# An antibody Fv designed against a Sphingobium GCN5-related N-acetyl-transferase family protein

Target: MDELQNVRDNEGEGRYELEGEGGTAIATYDRRDGALVFTHTQVPKALEGQGIASRLIAGALADVREKGLKVVPLCGFVAGYLDRHPEDQDLLALDAPG

Starting Fv, with VH and VL each numbered sequentially: VH: QVQLVQSGAEVKKPGASVKVSCKASGYTITNYAMSWVRQAPGQGLEWMGVIYTDGSTNYAQKLQGRVTMTTDTSTSTAYMELRSLRSDDTAVYYCARSVARIFDVWGQGTTVTVSS VL: DIQMTQSPSSLSASVGDRVTITCRASEDISKYLSWYQQKPGKAPKLLIYAASNLLTGVPSRFSGSGSGTDFTLTISSLQPEDFATYYCQQSRSPPTFGQGTKLEIK

Structure prediction before any mutation:
């Protein structure tokens, strides 16, 4: 049951969200010229240790790819995820627009 | 100006340990993984391992058991310790900021010489 | 481990020449390849990532191409500051580097 549909883009708040038992994990971003700049990832304590952050980021990156965007990983969770999942390296914007 | 500044050269005997420091400036050290790469005299580059932003590590198989990588966020400094040194550990040791296994910023290198 | 093999091991060229260096992976690495420049006594410097993406500040005379197993680095008009050793590096698995290509002045 790995439906990435459960990860949603809350554009009004500038964040991706994944609901779990005991809370919602979020990955906050700023939008810039064809890229999302990920600045903060927060996982409720009730959800720690069960891979919810990885699922959140996987779903977020799938949505980014569908929208034709790039990623600037300023947040440690997103940066660490990309380090462990080289298949998503094509999404990187190492020289993010201004 | 993102910069990585490493500790000075070391001369060690076989069996000793060395701990190399790498001080980061111009960015938040906990936002990027840090890899260590070494280069023996006249040779190419060899990846040693990485410490991720969550503190977990992944070491090259040939070094497993002899290497420890850590970070101290209060001083913005990464460390690499290599134990049970052998003469073939003589190399320049680099820290390198890692994004998706790409090394975009490198320290200046630390020469470690292991000789009896 | 994925083995990276560079060709040639060394070459001599003159300022203004077009230079091509190749890198072959022992298995399919898609586009997960980077190129680095290293001058004597200095740390490596990232030039290109994801096979063809030029890092900001790297001169446009540098370009990269390829996918799968075969990759090239091209310098369209060699400058005095380009004499160095060049390394490719795959990032699909635990990182491995090619053995290096030393580019010398003729």
């Amino acid at each position: 049951m790995d439906e990435l549909q459960n990860v949603r883009d809350n554009e009004g708040e500038g964040r991706y969200e994944l609901e779990g038992e005991g809370g919602t994990a979020i990955a906050t971003y700023d939008r810039r010229d064809g890229a999302l700049v990920f600045t903060h990832t927060q996982v409720p304590k009730a959800l720690e240790g069960q891979g919810i952050a990885s699922r959140l980021i996987a779903g977020a990156l799938a949505d980014v790819r569908e929208k034709g965007l790039k990623v600037v990983p300023l947040c440690g969770f997103v940066a660490g995820y990309l380090d462990r999942h080289p298949e998503d390296q094509d999404l990187l914007a190492l020289d993010a627009p201004g | 100006q993102v910069q990585l500044v490493q500790s000075g050269a070391e001369v060690k005997k076989p069996g000793a340990s060395v701990k190399v420091s790498c001080k980061a400036s111009g960015y938040t050290i906990t936002n990027y993984a840090m890899s260590w790469v070494r280069q023996a005299p006249g040779q190419g580059l060899e990846w040693m391992g990485v410490i991720y932003t969550d503190g977990s590590t992944n070491y090259a198989q040939k070094l497993q058991g002899r290497v420890t990588m850590t970070t101290d966020t209060s001083t913005s400094t990464a460390y690499m310790e290599l134990r049970s040194l052998r003469s073939d550990d003589t190399a320049v040791y680099y820290c390198a900021r890692s994004v998706a296994r790409i090394f975009d910023v490198w320290g200046q290198g630390t020469t470690v010489t292991v000789s009896s | 481990d994925i083995q990276m093999t560079q060709s040639p091991s060394s070459l001599s060229a003159s300022v203004g020449d077009r230079v091509t260096i190749t890198c072959r992976a022992s298995e399919d690495i898609s586009k997960y390849l980077s190129w680095y420049q290293q001058k004597p006594g200095k740390a490596p410097k990232l030039l290109i990532y994801a096979a063809s993406n030029l890092l900001t500040g790297v001169p446009s005379r540098f370009s990269g191409s390829g996918s799968g197993t075969d990759f090239t680095l091209t310098i369209s008009s060699l400058q005095p500051e380009d004499f160095a050793t060049y390394y490719c590096q795959q990032s699909r698995s635990p990182p491995t580097f090619g053995q290096g290509t030393k580019l010398e002045i003729k």

All structures and effects on binding described here come from computation, not from measurement.

## CDR-H2, CDR-H3 and the VL surface

Mutant 1 changes Y to W at position 52 in VH, along with Y to W at position 32 and S to A at position 91 in VL, and it ranks lower than the starting design. The mutations enlarge aromatic side chains in CDR-H2 and CDR-L1 and remove a hydroxyl from CDR-L3. Neither Fv has a reliable placement on the target, so contacts cannot explain the difference. The starting design remains the parent sequence.

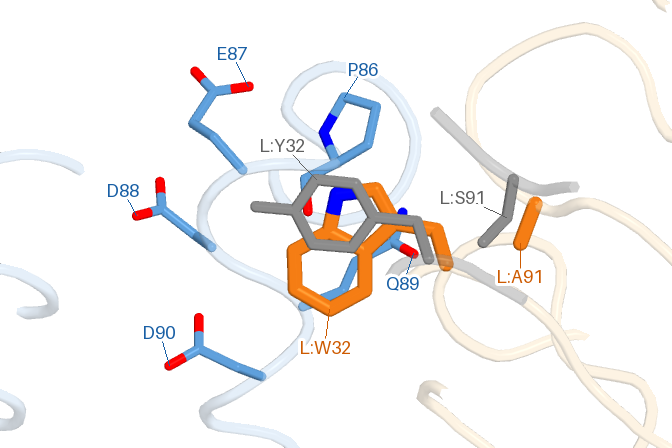
VL Y to W at position 32 and S to A at position 91 near target P86 to D90, with old side chains in gray, new ones in orange and target residues in blue. These views use one predicted model apiece and draw its polar contacts as dashes; the text follows the consensus of the predictions, so the two can differ.

Mutant 2, with Y to Q at position 52 in VH and Y to F at position 49 in VL, is a poorer predicted binder. A flexible amide replaces the CDR-H2 ring, and the framework tyrosine loses its hydroxyl. The binding mode is still uncertain, and neither mutation is kept.

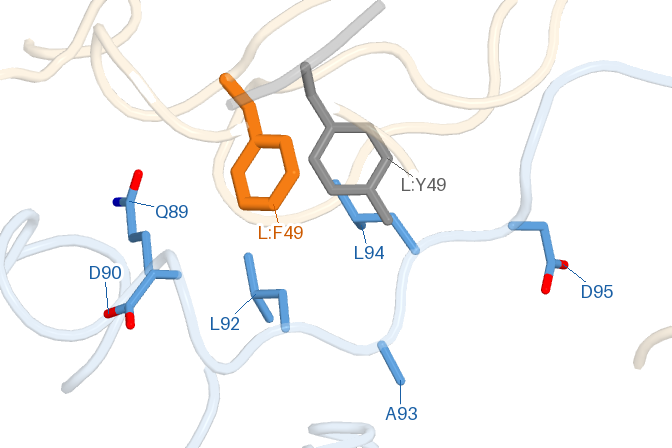
VL Y to F at position 49, shown with target Q89, D90 and L92 to D95.

In mutant 3, R to V at position 101 in VH together with S to N at position 91 in VL is predicted to be damaging. CDR-H3 gives up a positive charge and CDR-L3 gains an amide. Losing arginine could matter against an acidic target, but no dependable model of the complex supports that idea.

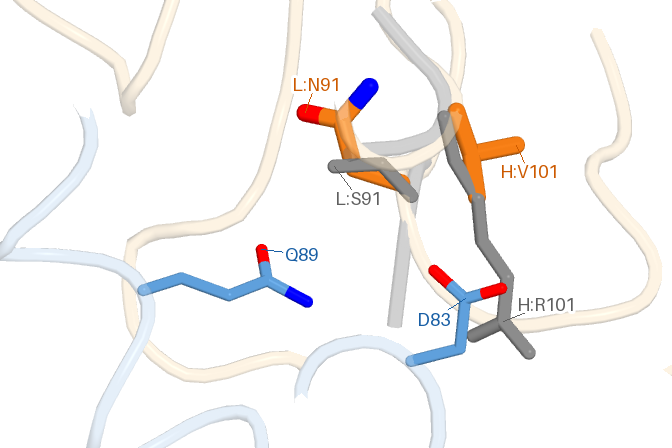
VH R to V at position 101 and VL S to N at position 91 near target D83 and Q89, with the old binder laid onto the new pose.

Mutant 4 combines T to I at position 30 and R to L at position 101 in VH with Y to W at position 49 in VL, and ranks lower. These mutations make CDR-H1, CDR-H3 and the VL framework more hydrophobic. The extra nonpolar surface does not settle the Fv into a convincing orientation, and the parent sequence stays.

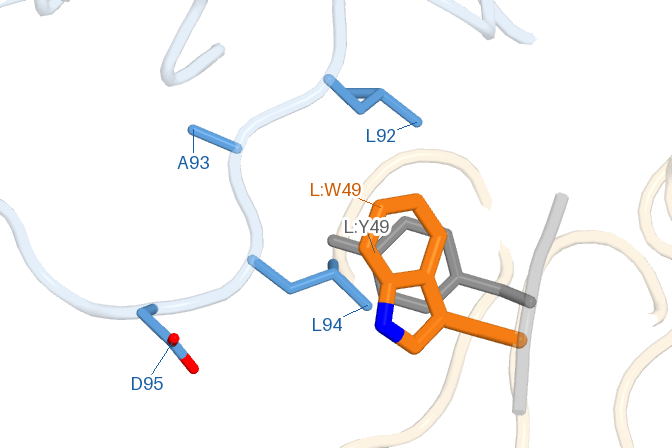
VL Y to W at position 49 beside target L92, A93, L94 and D95.

For mutant 5, V to I at position 99 in VH and S to T at position 91 in VL are predicted to be tolerated, with the rank about unchanged. Each adds a methyl group to a CDR3 side chain. The placement remains unresolved, and the mutations are not carried forward.

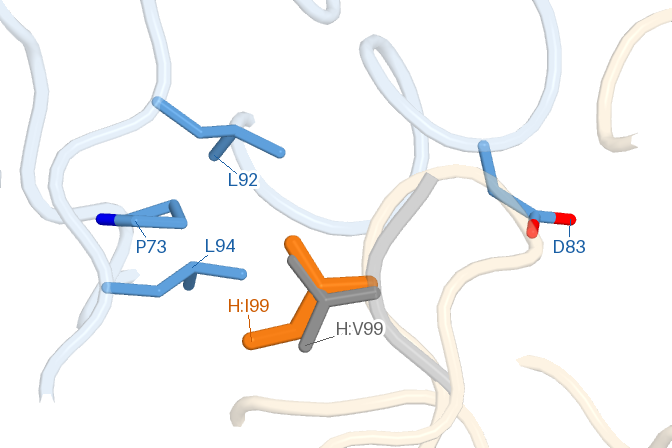
VH V to I at position 99, shown with target P73, D83, L92 and L94.

## The helical surface around target D83

Mutant 6 introduces A to P at position 33 in VH and R to K at position 92 in VL, and is a better predicted binder. An interface can now be read from the model. VH P33, in CDR-H1, rests against A79 and D83 of a target helix, while VL K92, in CDR-L3, only grazes target P86 and Q89.

Proline restricts the backbone and offers a compact nonpolar surface, which may help seat the loop on the helix. The lysine keeps the charge that arginine carried. Because the mutations arrive together, neither can be credited alone, and both enter the parent sequence.

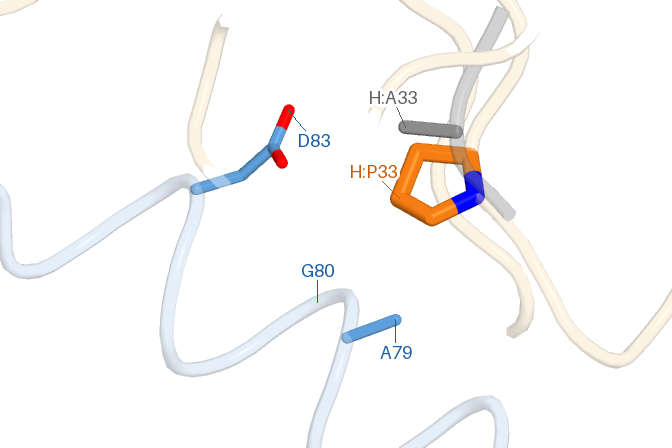
VH A to P at position 33 next to target A79, G80 and D83.

Mutant 7 carries P to S at position 33 and Y to F at position 52 in VH, plus Y to H at position 32 in VL. The combination is predicted to be advantageous. Where VH P33 packed against the helix, S33 forms a hydrogen bond to target D83. A small hydroxyl donor is a natural partner for a carboxylate at such close range.

The other mutations reduce contact. VH Y52 lay against target D83 and R84, whereas F52 only brushes D83. VL Y32 hydrogen-bonded to the backbone of target P86 and E87 and packed against those residues and Q89, whereas H32 makes light contact with P86 and Q89.

Nearby, VH V99 gains packing against target A79 and loses it against L94. The salt bridge from VH D54 to target R84 disappears, as does the hydrogen bond from the VH R101 backbone to D83. The new serine bond may outweigh these losses, though no mutant isolates it. Mutant 7 becomes the parent sequence.

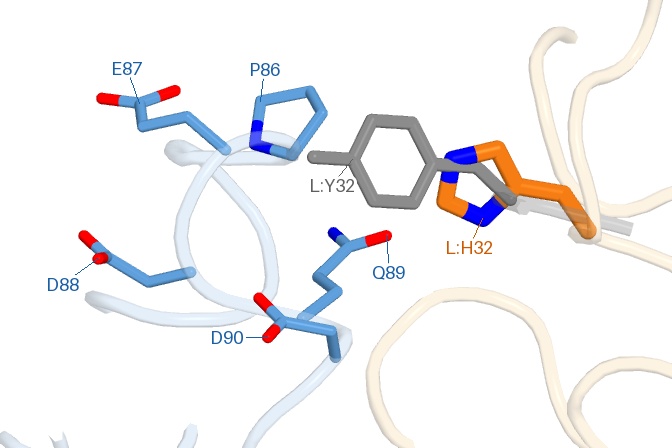
VL Y to H at position 32, shown with target P86, E87, D88, Q89 and D90.

## Target L92 to D95 and the neighboring binder loops

With D to R at position 104 in VH and L to T at position 55 in VL, mutant 8 ranks higher. VH D104, at the base of CDR-H3, had only slight contact with target L94. R104 packs against that leucine and forms a salt bridge with target D95. In CDR-L2, VL L55 had packed against L94, while the smaller T55 just reaches D95.

Arginine suits this loop because its aliphatic stem can lie along a leucine while its charged tip meets an aspartate. The charge reversal is a plausible source of the gain, and threonine may leave room for the longer side chain. Both mutations are carried forward.

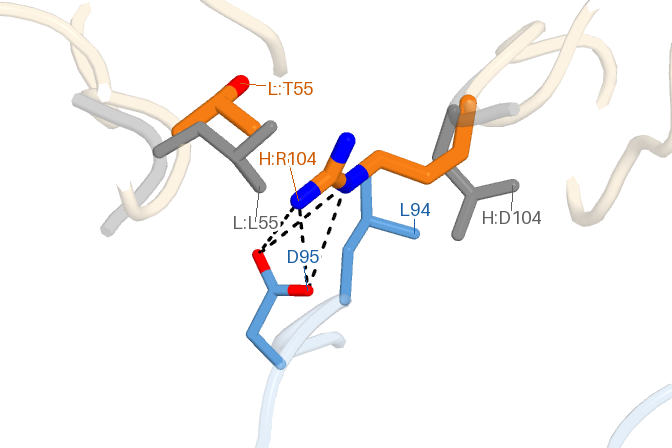
VH D to R at position 104 and VL L to T at position 55 beside target L94 and D95.

Mutant 9 pairs S to R at position 98 in VH with H to D at position 32 in VL, and is a much poorer predicted binder. In the parent sequence, VH S98 in CDR-H3 lightly touches target D83, and VL H32 lightly touches P86 and Q89. With the mutations, the model no longer places the Fv reliably.

Although arginine could pair with D83, it may be too large for the space that serine occupies. The new aspartate may also be unwelcome near the acidic target residues E87, D88 and D90. These possibilities cannot be separated, and the pair is dropped.

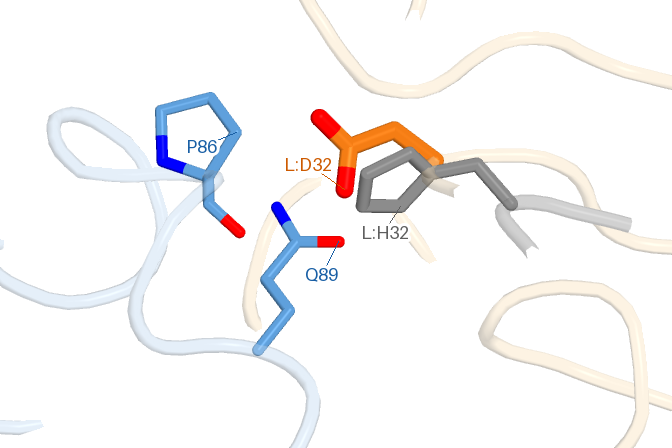
VL H to D at position 32 near target P86 and Q89.

In mutant 10, N to D at position 58 in VH and T to S at position 56 in VL are predicted to be advantageous. VH position 58, in CDR-H2, has no consistent target contact with either side chain. VL T56, in CDR-L2, packed against target D95 and hydrogen-bonded to it through both backbone and side chain. S56 keeps the packing and the backbone bond but loses the side-chain bond.

VL Y49 gains packing against target A93, and VH R101 loses a hydrogen bond to the backbone of target D83. The smaller serine might let VL settle differently against the loop, but the contacts do not clearly explain the improvement. This mutant is the new parent sequence.

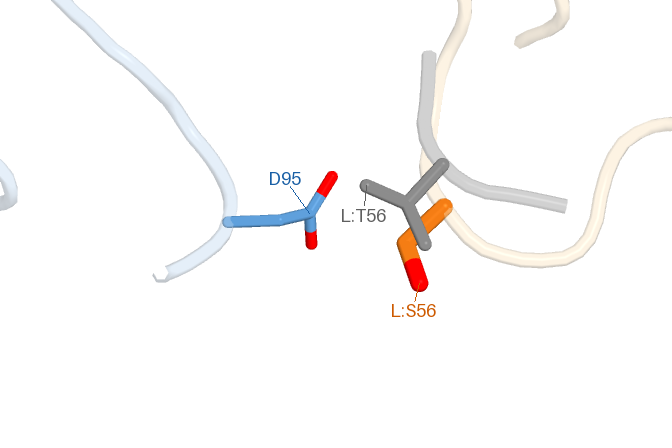
VL T to S at position 56 beside target D95.

Mutant 11 changes I to Y at position 102 in VH and K to R at position 92 in VL, and ranks lower. VH I102, in CDR-H3, skims target L92 and L94, while Y102 packs against L92. VH V99 also picks up contact with target P73. Neither lysine nor arginine at VL position 92 contacts the target consistently. The added packing brings no predicted benefit, and the contacts give no clear reason for the decline. The parent sequence is retained.

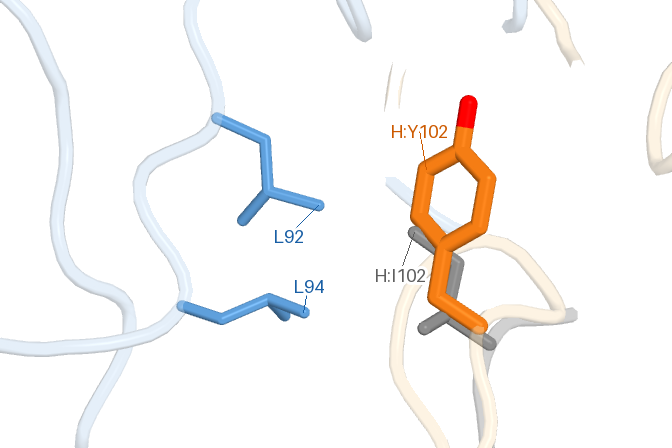
VH I to Y at position 102, shown with target L92 and L94.

## Target P73 to G76 and the surrounding CDRs

Mutant 12 makes Y to G at position 32 and T to Q at position 53, both in VH, and is predicted to be damaging. Y32, in CDR-H1, hydrogen-bonded to the backbone of P73 in a target strand, whereas G32 only grazes G76. T53, in CDR-H2, sat lightly against target G76, G80 and D83, and the longer Q53 packs against G76.

The neighboring VH N31 loses its packing against target C75 and G76 and its hydrogen bond to the G76 backbone. A new bond from VH R104 to the backbone of target L94 evidently does not compensate. Glycine may loosen CDR-H1, or glutamine may crowd N31 away from G76. Neither mutation is kept.

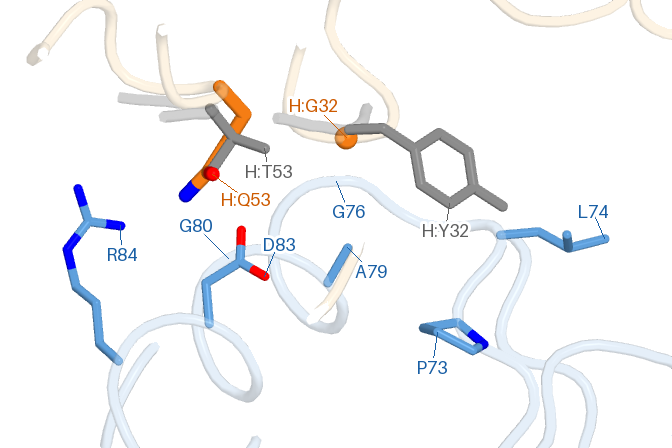
VH T to Q at position 53 and Y to G at position 32, shown with target P73, L74, G76, A79, G80, D83 and R84.

Mutant 13, with N to S at position 53 and S to A at position 91, both in VL, ranks about level with the parent sequence. N53, in CDR-L2, has a marginal contact with target L92 that S53 lacks. Position 91 has no lasting contact as serine or alanine. Both sites appear peripheral, which fits the neutral result, and the parent sequence is unchanged.

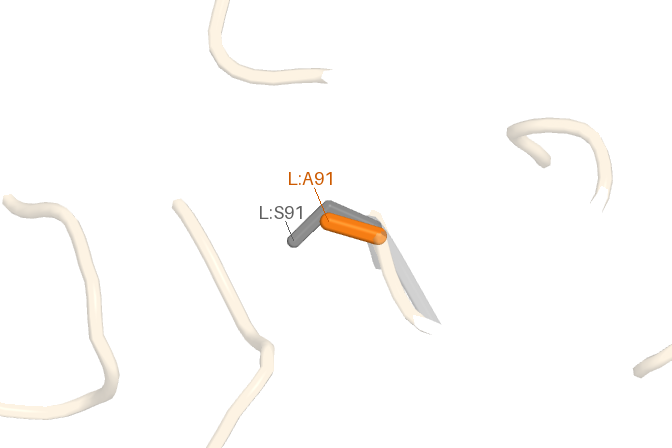
VL S to A at position 91, with no target residue close enough to be drawn.

Mutant 14 combines I to Y at position 102 and F to M at position 103 in VH with K to R at position 92 in VL, and is predicted to be tolerated. VH Y102 again replaces light contact with target L92 and L94 by packing against L92, while VH V99 loses its packing against A79. VH position 103 and VL position 92 make no regular target contact before or after.

The only difference from mutant 11 is VH M103, so methionine appears to offset that mutant's penalty. Its flexibility may help CDR-H3 accommodate tyrosine, though the target contacts do not show this. With no net gain, the parent sequence stands.

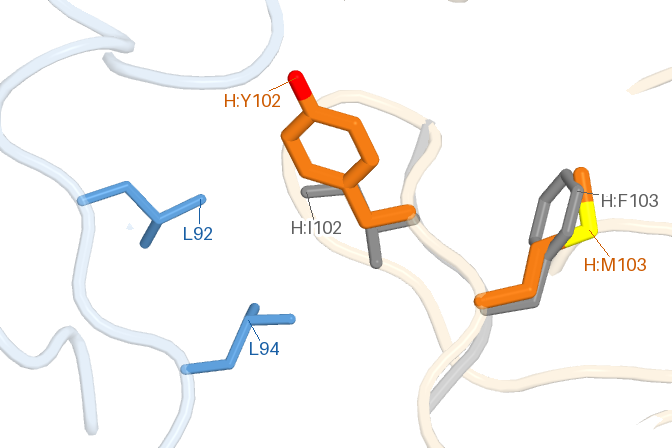
VH I to Y at position 102 and F to M at position 103 near target L92 and L94.

In mutant 15, S to N at position 33 and V to I at position 99, both in VH, are predicted to be severely damaging. The hydrogen bond from S33 to target D83 is gone, and N33 makes only glancing contact with A79, G80 and D83. V99 packed against target A79 and L92, whereas I99 packs against P73, L92 and L94. VH R101 gains packing against D83, but VH N31 again loses its packing against C75 and G76 and its bond to the G76 backbone.

The larger side chains may push CDR-H1 off the helix. Isoleucine was tolerated in mutant 5, but that Fv had no reliable placement, so the comparison cannot clear it here. Both mutations are rejected.

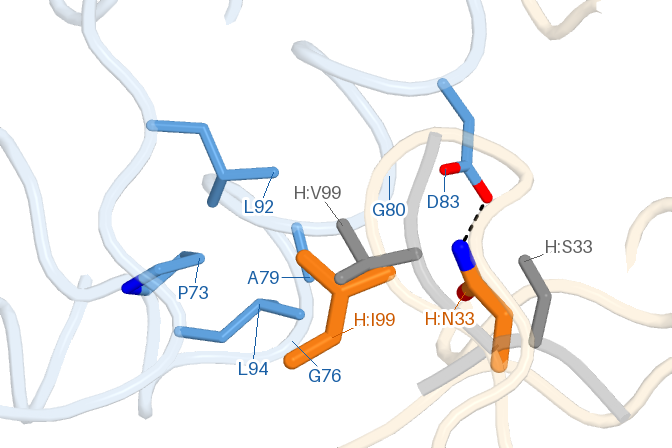
VH V to I at position 99 and S to N at position 33, shown with target P73, G76, A79, G80, D83, L92 and L94.

## The interface as a whole

Mutant 10 is the best design overall. It ranks far higher than the starting design and has a confidently modelled interface. It differs from the start by S33, F52, D58 and R104 in VH and H32, T55, S56 and K92 in VL.

Final Fv: VH: QVQLVQSGAEVKKPGASVKVSCKASGYTITNYSMSWVRQAPGQGLEWMGVIFTDGSTDYAQKLQGRVTMTTDTSTSTAYMELRSLRSDDTAVYYCARSVARIFRVWGQGTTVTVSS VL: DIQMTQSPSSLSASVGDRVTITCRASEDISKHLSWYQQKPGKAPKLLIYAASNLTSGVPSRFSGSGSGTDFTLTISSLQPEDFATYYCQQSKSPPTFGQGTKLEIK

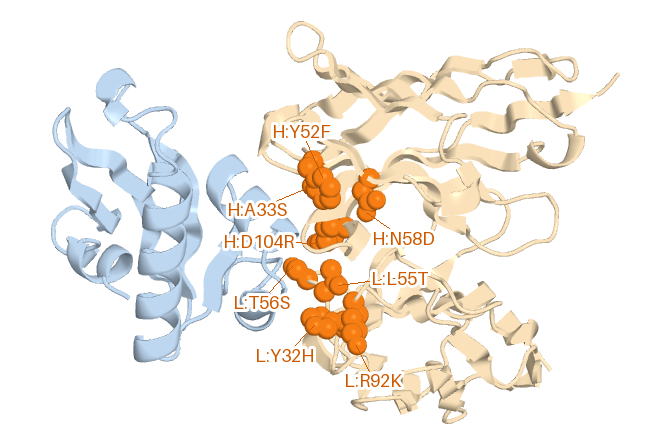
The whole final complex, with the target in pale blue, the binder in pale orange and side chains that differ from the start as orange spheres.

The predictions favor a binder that joins the target's P73 to G76 backbone, the helix around D83 and the L92 to D95 loop. At the first site, they favor polar groups that can bond to exposed backbone. VH N31 bonds to target L74 and G76 and packs against C75 and G76, while VH Y32 bonds to P73.

On the helix, they favor a small hydrogen-bond donor facing target D83, as VH S33 provides, with the ring of VH F52 packed alongside. The VH A100 backbone also bonds to D83, and both A100 and VL H32 rest against target Q89. Compact, nonpolar VH V99 spans target A79 and L92.

At the loop, they favor a long, positive side chain at VH position 104 to pair with target D95, with the backbone of the small VL S56 bonding to the same aspartate. Aromatic VL Y49 lies against target A93 and L94 and bonds to the L94 backbone.

The predictions disfavor mutations that strip VH Y32 or dislodge VH N31, added bulk at VH positions 33, 98 and 99 in this binding mode, and an acidic residue at VL position 32. Each of these warnings comes from combined mutations, so the individual contributions remain uncertain. Extra packing alone, as with VH Y102, brings no predicted advantage.